The target is a DUF1659 domain-containing protein from Eubacteriales: MPIISSGVETEMVVRYQTGTTADGSPVFRQKTFSGLKMDVSDEDLYQAAATLFALLEYPLVSVTRNNRFDLAEE

The starting binder is an antibody Fv, numbered sequentially along its heavy (H:) and light (L:) chains, while target residues take no prefix: VH: EVQLVQSGAEVKKPGASVKVSCKASGYTFTRYSIHWVRQAPGQGLEWIGGISLHSGTPIYRRKFQGRVTMTADTSTSTVYMELSSLRSEDTAVYYCARGFHFALDYWGQGTLVTVSS VL: DVQVTQSPSSLSASVGDRVTITCRSSQSEDEPVNISVNSWYLHKPGKAPQLLIYEDSIRVSGVPDRFSGSGSGTDFTLTISSLQPEDFATYYCMQLNVGSFTFGQGTKVEIK

A model of the two together, with the target as the first chain:
Amino acid sequence: MPIISSGVETEMVVRYQTGTTADGSPVFRQKTFSGLKMDVSDEDLYQAAATLFALLEYPLVSVTRNNRFDLAEE
Amino acid sequence: EVQLVQSGAEVKKPGASVKVSCKASGYTFTRYSIHWVRQAPGQGLEWIGGISLHSGTPIYRRKFQGRVTMTADTSTSTVYMELSSLRSEDTAVYYCARGFHFALDYWGQGTLVTVSS
Amino acid sequence: DVQVTQSPSSLSASVGDRVTITCRSSQSEDEPVNISVNSWYLHKPGKAPQLLIYEDSIRVSGVPDRFSGSGSGTDFTLTISSLQPEDFATYYCMQLNVGSFTFGQGTKVEIK
């Protein structure tokens, strides 16, 4: 029987720099936003993160998209 | 010690402008944003806008767009908020506050602005 | 614009009571991605607001552990496990959404 893949949800993980250590190495933090729609575009995700961080003084380092799928028999 | 010290109370007529200052000390001024929040008598807190101290770029709540200007002077570590075309509804205590981890951690003492005829 | 609603708007309680306050934001049809980061503030008359909880659930250093924050998405909760005399105040949530900070209308916690 064919196996179908159904998208369930998207998460967006934003990584940003909050400081440096005594040795001069960057300190990063991340924030995960869950429950996002599977059909949201990569461009819209990135723009939302960039707009959110425009009010903040933390450099945005990266935006990672995680998609979750359920697999089932037809 | 992180401190935000605001200018004194103001009494204004409708149609005038007011400029409130917020002097920061005890931290690296350009590493944090500064935001302005007000509370009218009997009302809750209302965010007006904020300013990035690195770029000097402000972002305003749409309600205040066109009436508010936020500026900073890095040489004195001071942020200013100017609100024009004042109405009686603008009577409020105006706070400055420092941005921190998606929140506002240190607050000024507040500045009462009274708009009356 | 996003609306942020707290429940209840006011409550009466006794010292030692458990208090729960909720905070929910509306979702915007104009925004393709709806995300929020929540914080909680205590406000007493004549004083500046005081940050209690940031990034949804992280307690500020020095804030007593009877204060806790929980929640995700657009729905958040502040819990005071055993109310103390100094806790009678107005509490605000604030949500950072795409492009703005929005405060809830406030919850006044009064002595019974």

Every structure and binding effect here is inferred by computation rather than observed.

## Trial 1: L:Val98Pro

L:Val98, in CDR-L3, rests against the target's helical Ala48 and Thr51. Is L:Val98Pro likely to reinforce the interaction?

Yes, according to the prediction. Proline keeps both contacts and adds Leu52, while L:Ile35 reaches Ala48. Its compact ring may stiffen the loop against the helix. This becomes the template, the best design so far and the base for further edits.

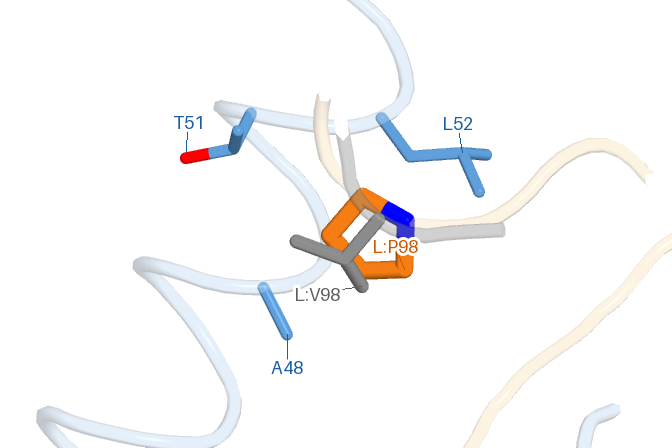
L:Val98Pro beside Ala48, Thr51 and Leu52, with the old side chain gray, the new one orange and target residues blue. In every panel, a dashed line is a polar contact in that particular model; the text goes by what most predictions agree on, which may be fewer bonds.

## Trial 2: H:Phe102Gln

H:Phe102, in CDR-H3, nestles among Tyr16, Leu52, Phe53 and Leu56. Could H:Phe102Gln cost the binder some grip?

Yes, the predicted grip loosens. Glutamine retains only Phe53, and neighbouring H:His101 loses its backbone hydrogen bond to Tyr58. A polar amide probably suits this oily patch poorly, and new hydrogen bonds elsewhere do not compensate. Phenylalanine stays.

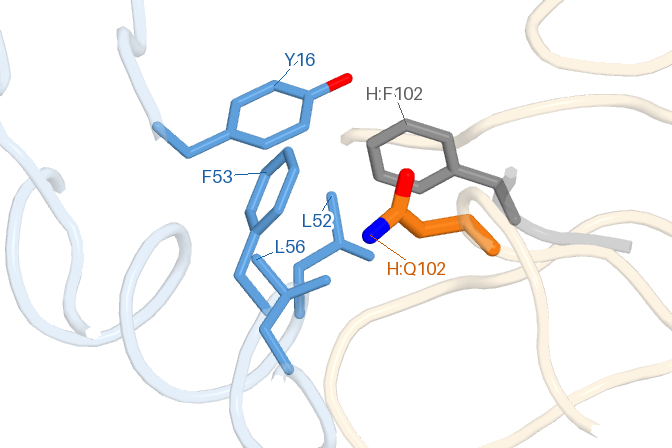
H:Phe102Gln with Tyr16, Leu52, Phe53 and Leu56.

## Trial 3: H:Ser52Arg/H:Gly99Thr

H:Ser52 in CDR-H2 hydrogen-bonds to Glu57, while H:Gly99 in CDR-H3 makes no lasting contact. Tighter or looser binding after H:Ser52Arg/H:Gly99Thr?

Tighter, as modelled, and both edits join the template. Arginine lies against Ala54 and Glu57 and hydrogen-bonds to the Leu56 backbone, while threonine touches Leu56. Further hydrogen bonds appear, including one from H:His35 to the Leu55 backbone. The larger side chains may fill space where the target's helix gives way to a loop, though neither can be credited alone.

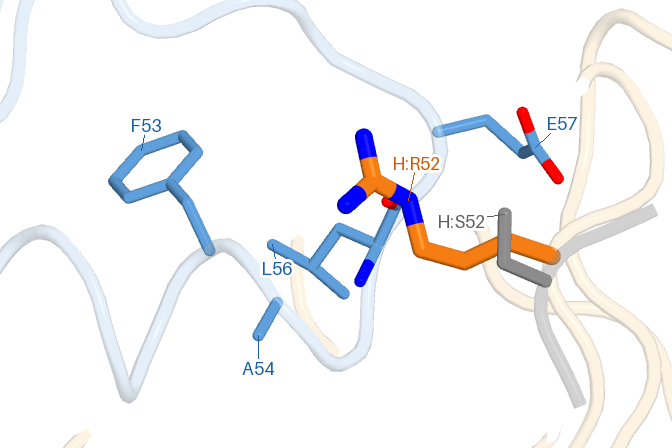
H:Ser52Arg with Phe53, Ala54, Leu56 and Glu57.

## Trial 4: H:Phe102Leu

H:Phe102 still sits among Tyr16, Leu52, Phe53 and Leu56. What happens to binding if we go with H:Phe102Leu?

Very little is predicted to change, so the template stands. Leucine keeps Tyr16 and Phe53, trading the other contacts for Lys31 and Tyr58. Set beside glutamine, this suggests that the position needs hydrophobic bulk more than an aromatic ring.

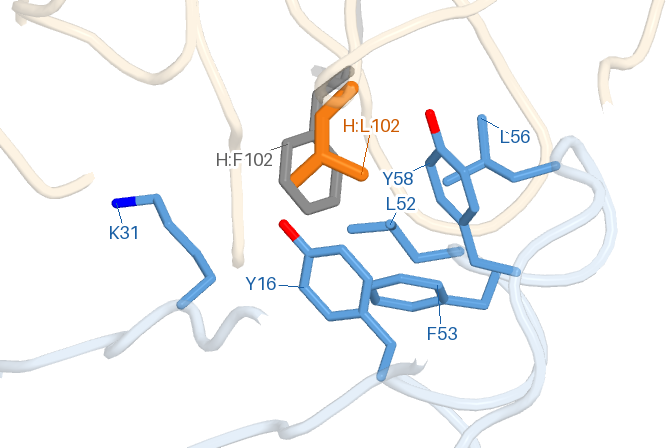
H:Phe102Leu amid Tyr16, Lys31, Leu52, Phe53, Leu56 and Tyr58.

## Trial 5: H:His101Lys/L:Val33Trp/L:Glu55Tyr/L:Leu96Val

Arg29 forms a hydrogen bond with H:His101 and a salt bridge with L:Glu55. L:Val33 touches Asp44, Leu45 and Ala48, and L:Leu96 touches Leu52, Leu55 and Leu56. True or false: the variant with all four edits binds about as well as the template?

False; it is predicted to bind far worse and is dropped. Lysine puts a positive charge beside Arg29 just as the salt bridge disappears, although tyrosine finds hydrogen bonds to Tyr16 and the Gln30 backbone. Tryptophan retains only Ala48, and valine only Leu52. Repulsion and poorer packing could both contribute.

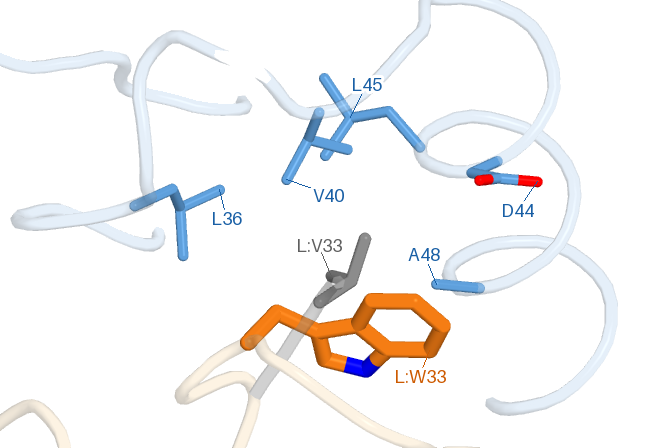
L:Val33Trp with Leu36, Val40, Asp44, Leu45 and Ala48.

## Trial 6: H:Phe100His/L:Ser36Ala/L:Val37Ile/L:Asn97Thr

L:Val37 leans on the strand residues Lys31 and Phe33. The others only graze the target: H:Phe100 at Tyr58, L:Ser36 at Phe33, and L:Asn97 at Leu52 and Leu55. Are these four edits likely to reinforce the interaction?

Yes, stronger binding is predicted, and all four enter the template. Histidine hydrogen-bonds to Glu57, while the edited light-chain positions keep their partners. H:Ser33 and H:Arg52 gain hydrogen bonds to the backbone of Leu56 and Tyr58 respectively, though some other Glu57 contacts vanish. A better polar network around this loop is plausible, but no edit is tested separately.

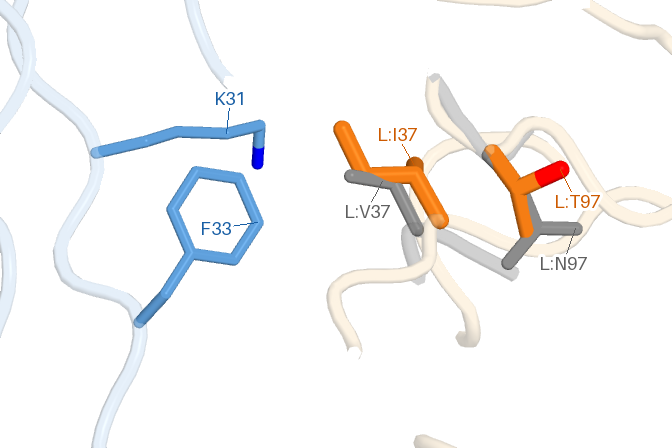
L:Val37Ile/L:Asn97Thr, shown with Lys31 and Phe33.

## Trial 7: H:Arg31Asp/L:Ile35Thr/L:Thr97Ala/L:Ser100Ala

L:Ile35, in CDR-L1, lies against Phe33 and Leu52. H:Arg31 only brushes Thr18, Gly19 and Glu57, and L:Thr97 and L:Ser100 make glancing contact around Leu55. Could these edits cost some grip?

Yes, the modelled grip loosens, and they are discarded. L:Thr35 keeps Phe33 but loses Leu52, while the other new residues remain peripheral. Lost hydrophobic contact may be responsible, as may placing aspartate near the negative Glu57.

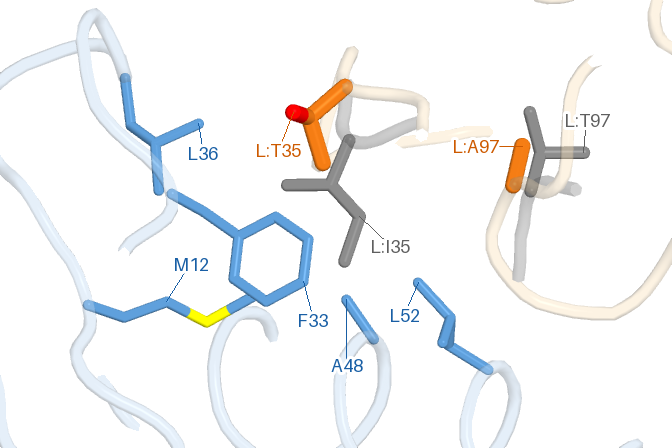
L:Ile35Thr/L:Thr97Ala with Met12, Phe33, Leu36, Ala48 and Leu52.

## Trial 8: H:His35Ala/L:Val33Thr/L:Ser100Trp/L:Phe101Leu

H:His35 and L:Phe101 press on Leu55, the histidine also bonding to its backbone, while L:Ser100 skims it. L:Val33 meets Leu36, Asp44, Leu45 and Ala48. Tighter or looser after these four edits?

Looser, by prediction, so the template is unchanged. Alanine loses hold of Leu55, and threonine keeps only Leu45 and Ala48. Leucine still touches Leu55, but tryptophan hardly engages it. Thinner packing along the helix is a possible cause, with the blame hard to divide.

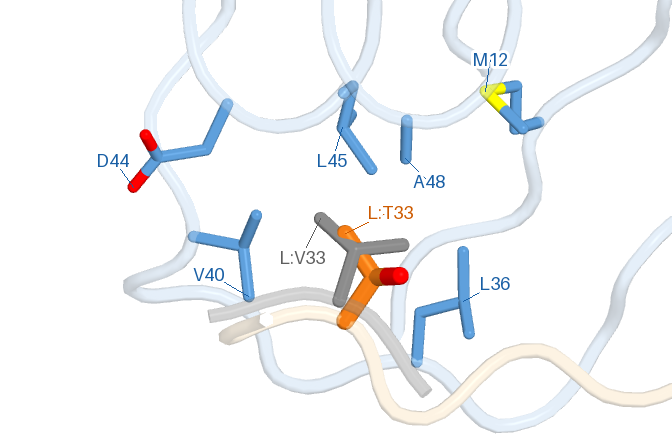
L:Val33Thr with Met12, Leu36, Val40, Asp44, Leu45 and Ala48.

## Trial 9: H:Tyr32Phe/H:Ser33Arg/L:Glu29Arg/L:Ser100Glu

In CDR-H1, H:Tyr32 touches Glu57 and H:Ser33 hydrogen-bonds to the Leu56 backbone. L:Glu29 and L:Ser100 just reach Lys37 and Leu55 respectively. What happens if we make all four edits?

Computed binding is roughly unchanged, and none is kept. Phenylalanine preserves the Glu57 contact, and the light-chain positions stay marginal. H:Arg33 keeps the backbone bond and adds packing against Leu56 and Glu57, but H:Arg52 loses its bonds to the target backbone. Gains and losses may cancel.

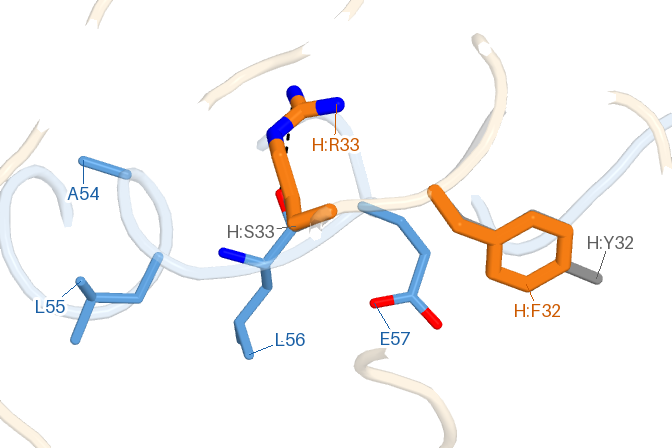
H:Tyr32Phe/H:Ser33Arg beside Ala54, Leu55, Leu56 and Glu57.

## Trial 10: L:Glu29Asp

L:Glu29, in CDR-L1, has only faint contact with Lys37. Is it true that the L:Glu29Asp variant and the template bind about equally?

True, as far as the prediction goes. Aspartate gains a hydrogen bond to Lys37 through its own backbone, but such a bond at the rim probably offers little over one to water. Glutamate stays.

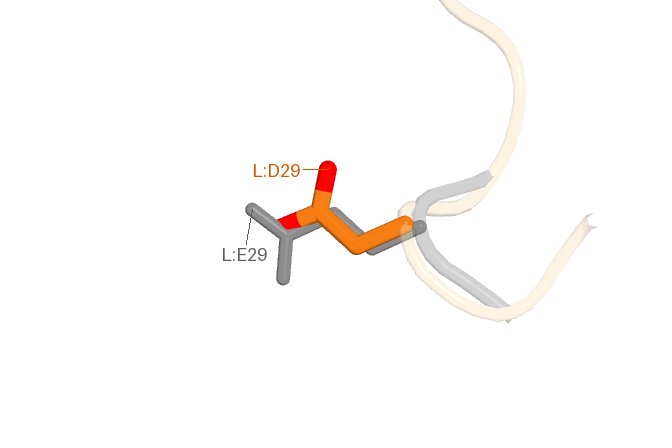
L:Glu29Asp, with no target residue close enough to draw.

## Trial 11: H:Ile59Leu/L:Ile37Leu

H:Ile59 covers Ala54 and Leu55, and L:Ile37 covers Lys31 and Phe33. Is H:Ile59Leu/L:Ile37Leu likely to reinforce the interaction?

No, it is expected to stay as it is, and the isoleucines remain. H:Leu59 loses Ala54 but holds Leu55, while L:Leu37 keeps both partners. These sites seem to tolerate different branching when size and hydrophobicity are preserved.

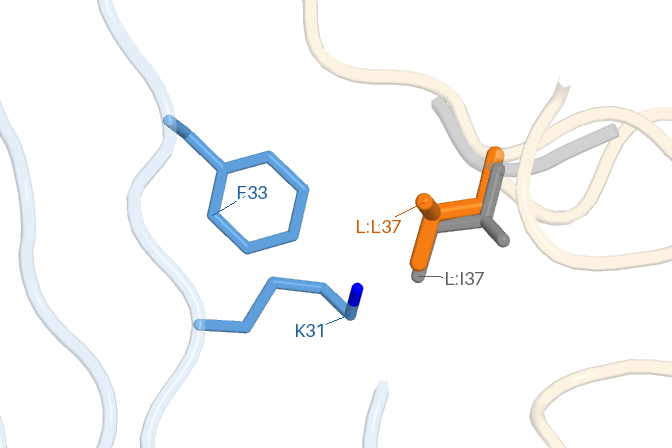
L:Ile37Leu beside Lys31 and Phe33.

## Trial 12: H:Thr99Arg/L:Pro98Ala

In the current template, H:Thr99 hydrogen-bonds to Glu57 and L:Pro98 rests on Ala48. Could H:Thr99Arg/L:Pro98Ala weaken the binder's grip?

Yes, the predicted grip loosens sharply, and the pair is rejected. Arginine bonds to Tyr58 instead, and alanine shifts to Thr51. H:Ser33 and H:His35 lose their hydrogen bonds to the target backbone, though H:Arg52 gains a salt bridge with Glu57. The long new side chain may displace the target's loop, and losing proline's rigidity could add to the cost.

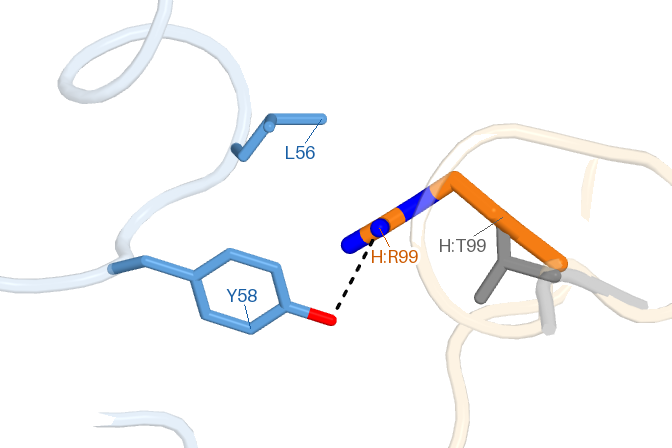
H:Thr99Arg with Leu56 and Tyr58, the old binder overlaid on the new pose.

## Trial 13: L:Leu96Val

L:Leu96, in CDR-L3, contacts Leu52, Leu55 and Leu56. Tighter or looser after L:Leu96Val?

Neither, really, in the prediction, so leucine stays. The shorter valine reaches only Leu52, but L:Phe101 picks up Leu56, perhaps compensating. This edit alone is therefore unlikely to explain trial 5, although the template has changed since.

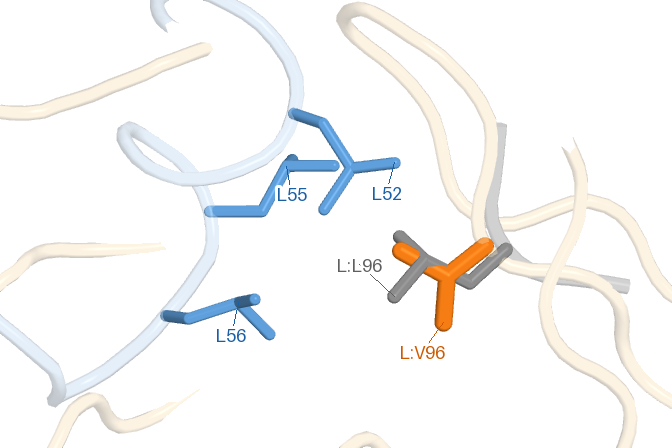
L:Leu96Val with Leu52, Leu55 and Leu56.

## Trial 14: H:His35Leu

H:His35, in CDR-H1, touches Leu55 and hydrogen-bonds to its backbone. What happens to binding with H:His35Leu?

Modelled binding hardly moves, and the template keeps histidine. Leucine gives up the hydrogen bond but still lies against Leu55, which alanine fails to do in trial 8. Filling this space may matter more than making the bond.

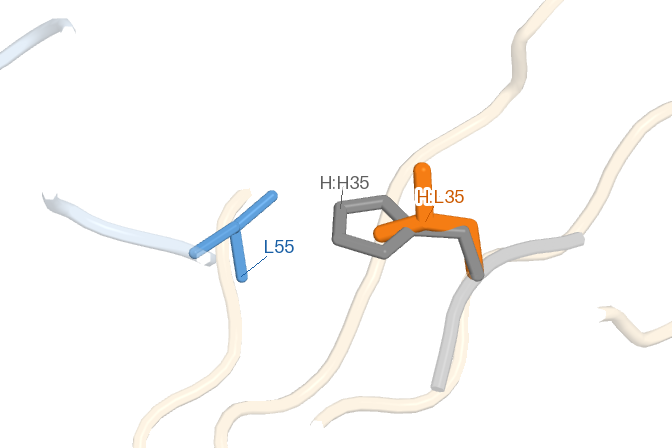
H:His35Leu beside Leu55.

## Trial 15: H:Thr99Phe/L:Val33Leu

H:Thr99 bonds to Glu57, while L:Val33 fits among Leu36, Asp44, Leu45 and Ala48. True or false: H:Thr99Phe/L:Val33Leu leaves binding about the same?

False; computed binding is much weaker, and neither edit is kept. Phenylalanine exchanges the Glu57 bond for contact with Leu55 and Leu56, and H:Ser33 and H:Arg52 lose bonds to the loop's backbone. Leucine gains Val40 but loses Leu36 and Ala48. Either replacement may be too bulky for its site.

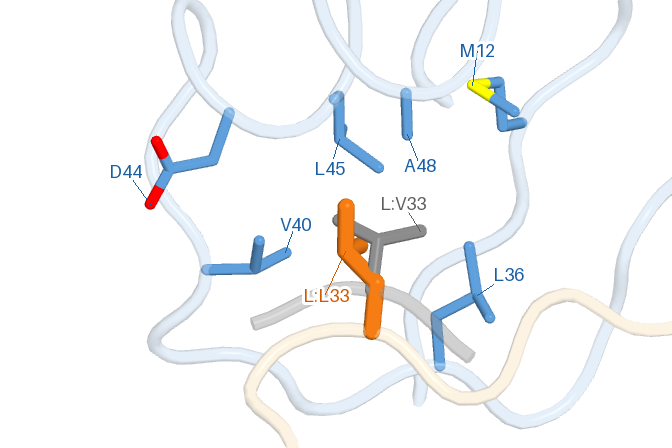
L:Val33Leu with Met12, Leu36, Val40, Asp44, Leu45 and Ala48.

## Trial 16: H:Thr99Arg/L:Ser100Asn

H:Thr99 holds Glu57 by a hydrogen bond, whereas L:Ser100 scarcely meets Leu55. Is H:Thr99Arg/L:Ser100Asn likely to reinforce the interaction?

No, it is predicted to be badly undermined, and the template stands. Arginine contacts Leu56 and bonds to its backbone, but H:Ser33 and H:His35 again lose their bonds to the target backbone. Asparagine remains peripheral. Together with trial 12, this points to arginine as the likely problem, though it is never tested alone.

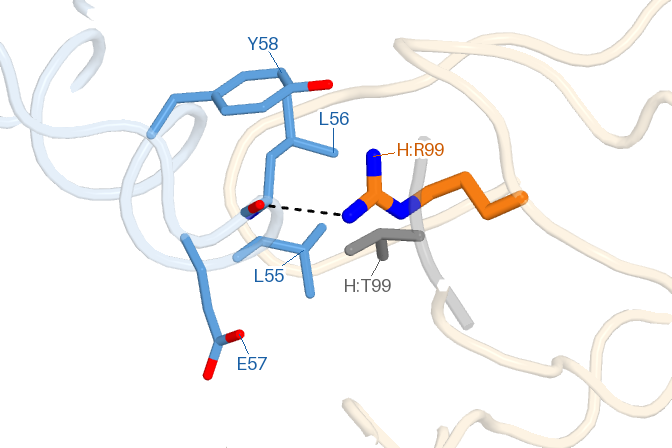
H:Thr99Arg with Leu55, Leu56, Glu57 and Tyr58.

## What this target wants

The best design comes from trial 6 and is predicted to bind far better than the start. It carries H:Ser52Arg/H:Gly99Thr/H:Phe100His and L:Ser36Ala/L:Val37Ile/L:Asn97Thr/L:Val98Pro.

Its sequence is: VH: EVQLVQSGAEVKKPGASVKVSCKASGYTFTRYSIHWVRQAPGQGLEWIGGIRLHSGTPIYRRKFQGRVTMTADTSTSTVYMELSSLRSEDTAVYYCARTHHFALDYWGQGTLVTVSS VL: DVQVTQSPSSLSASVGDRVTITCRSSQSEDEPVNIAINSWYLHKPGKAPQLLIYEDSIRVSGVPDRFSGSGSGTDFTLTISSLQPEDFATYYCMQLTPGSFTFGQGTKVEIK

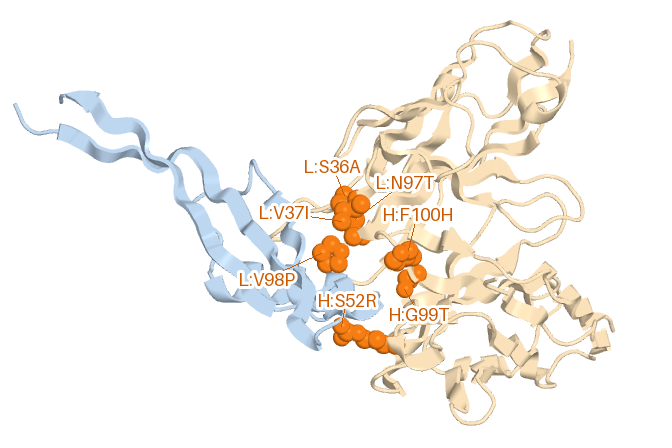
The final complex, with the target pale blue, the binder pale orange and side chains that differ from the start as orange spheres.

The predictions favor hydrophobic cover for the target's helix from Leu45 to Leu55 and the neighbouring strands. H:Phe102 anchors the patch around Tyr16 and Phe53, where leucine also serves but glutamine does not. Proline suits L:98, the only edit to help on its own. L:Val33 and L:Ile35 look best left alone, though their replacements all come with other edits. Side chains that preserve some packing are tolerated at H:35, H:59, L:37 and L:96.

At the loop from Leu56 to Tyr58, the predictions favor hydrogen-bonding partners: arginine at H:52 for the backbone, and a small threonine at H:99 with histidine at H:100 for Glu57. They argue against bulky residues at H:99 and, less certainly, against putting positive charge near Arg29 while removing the acidic L:Glu55.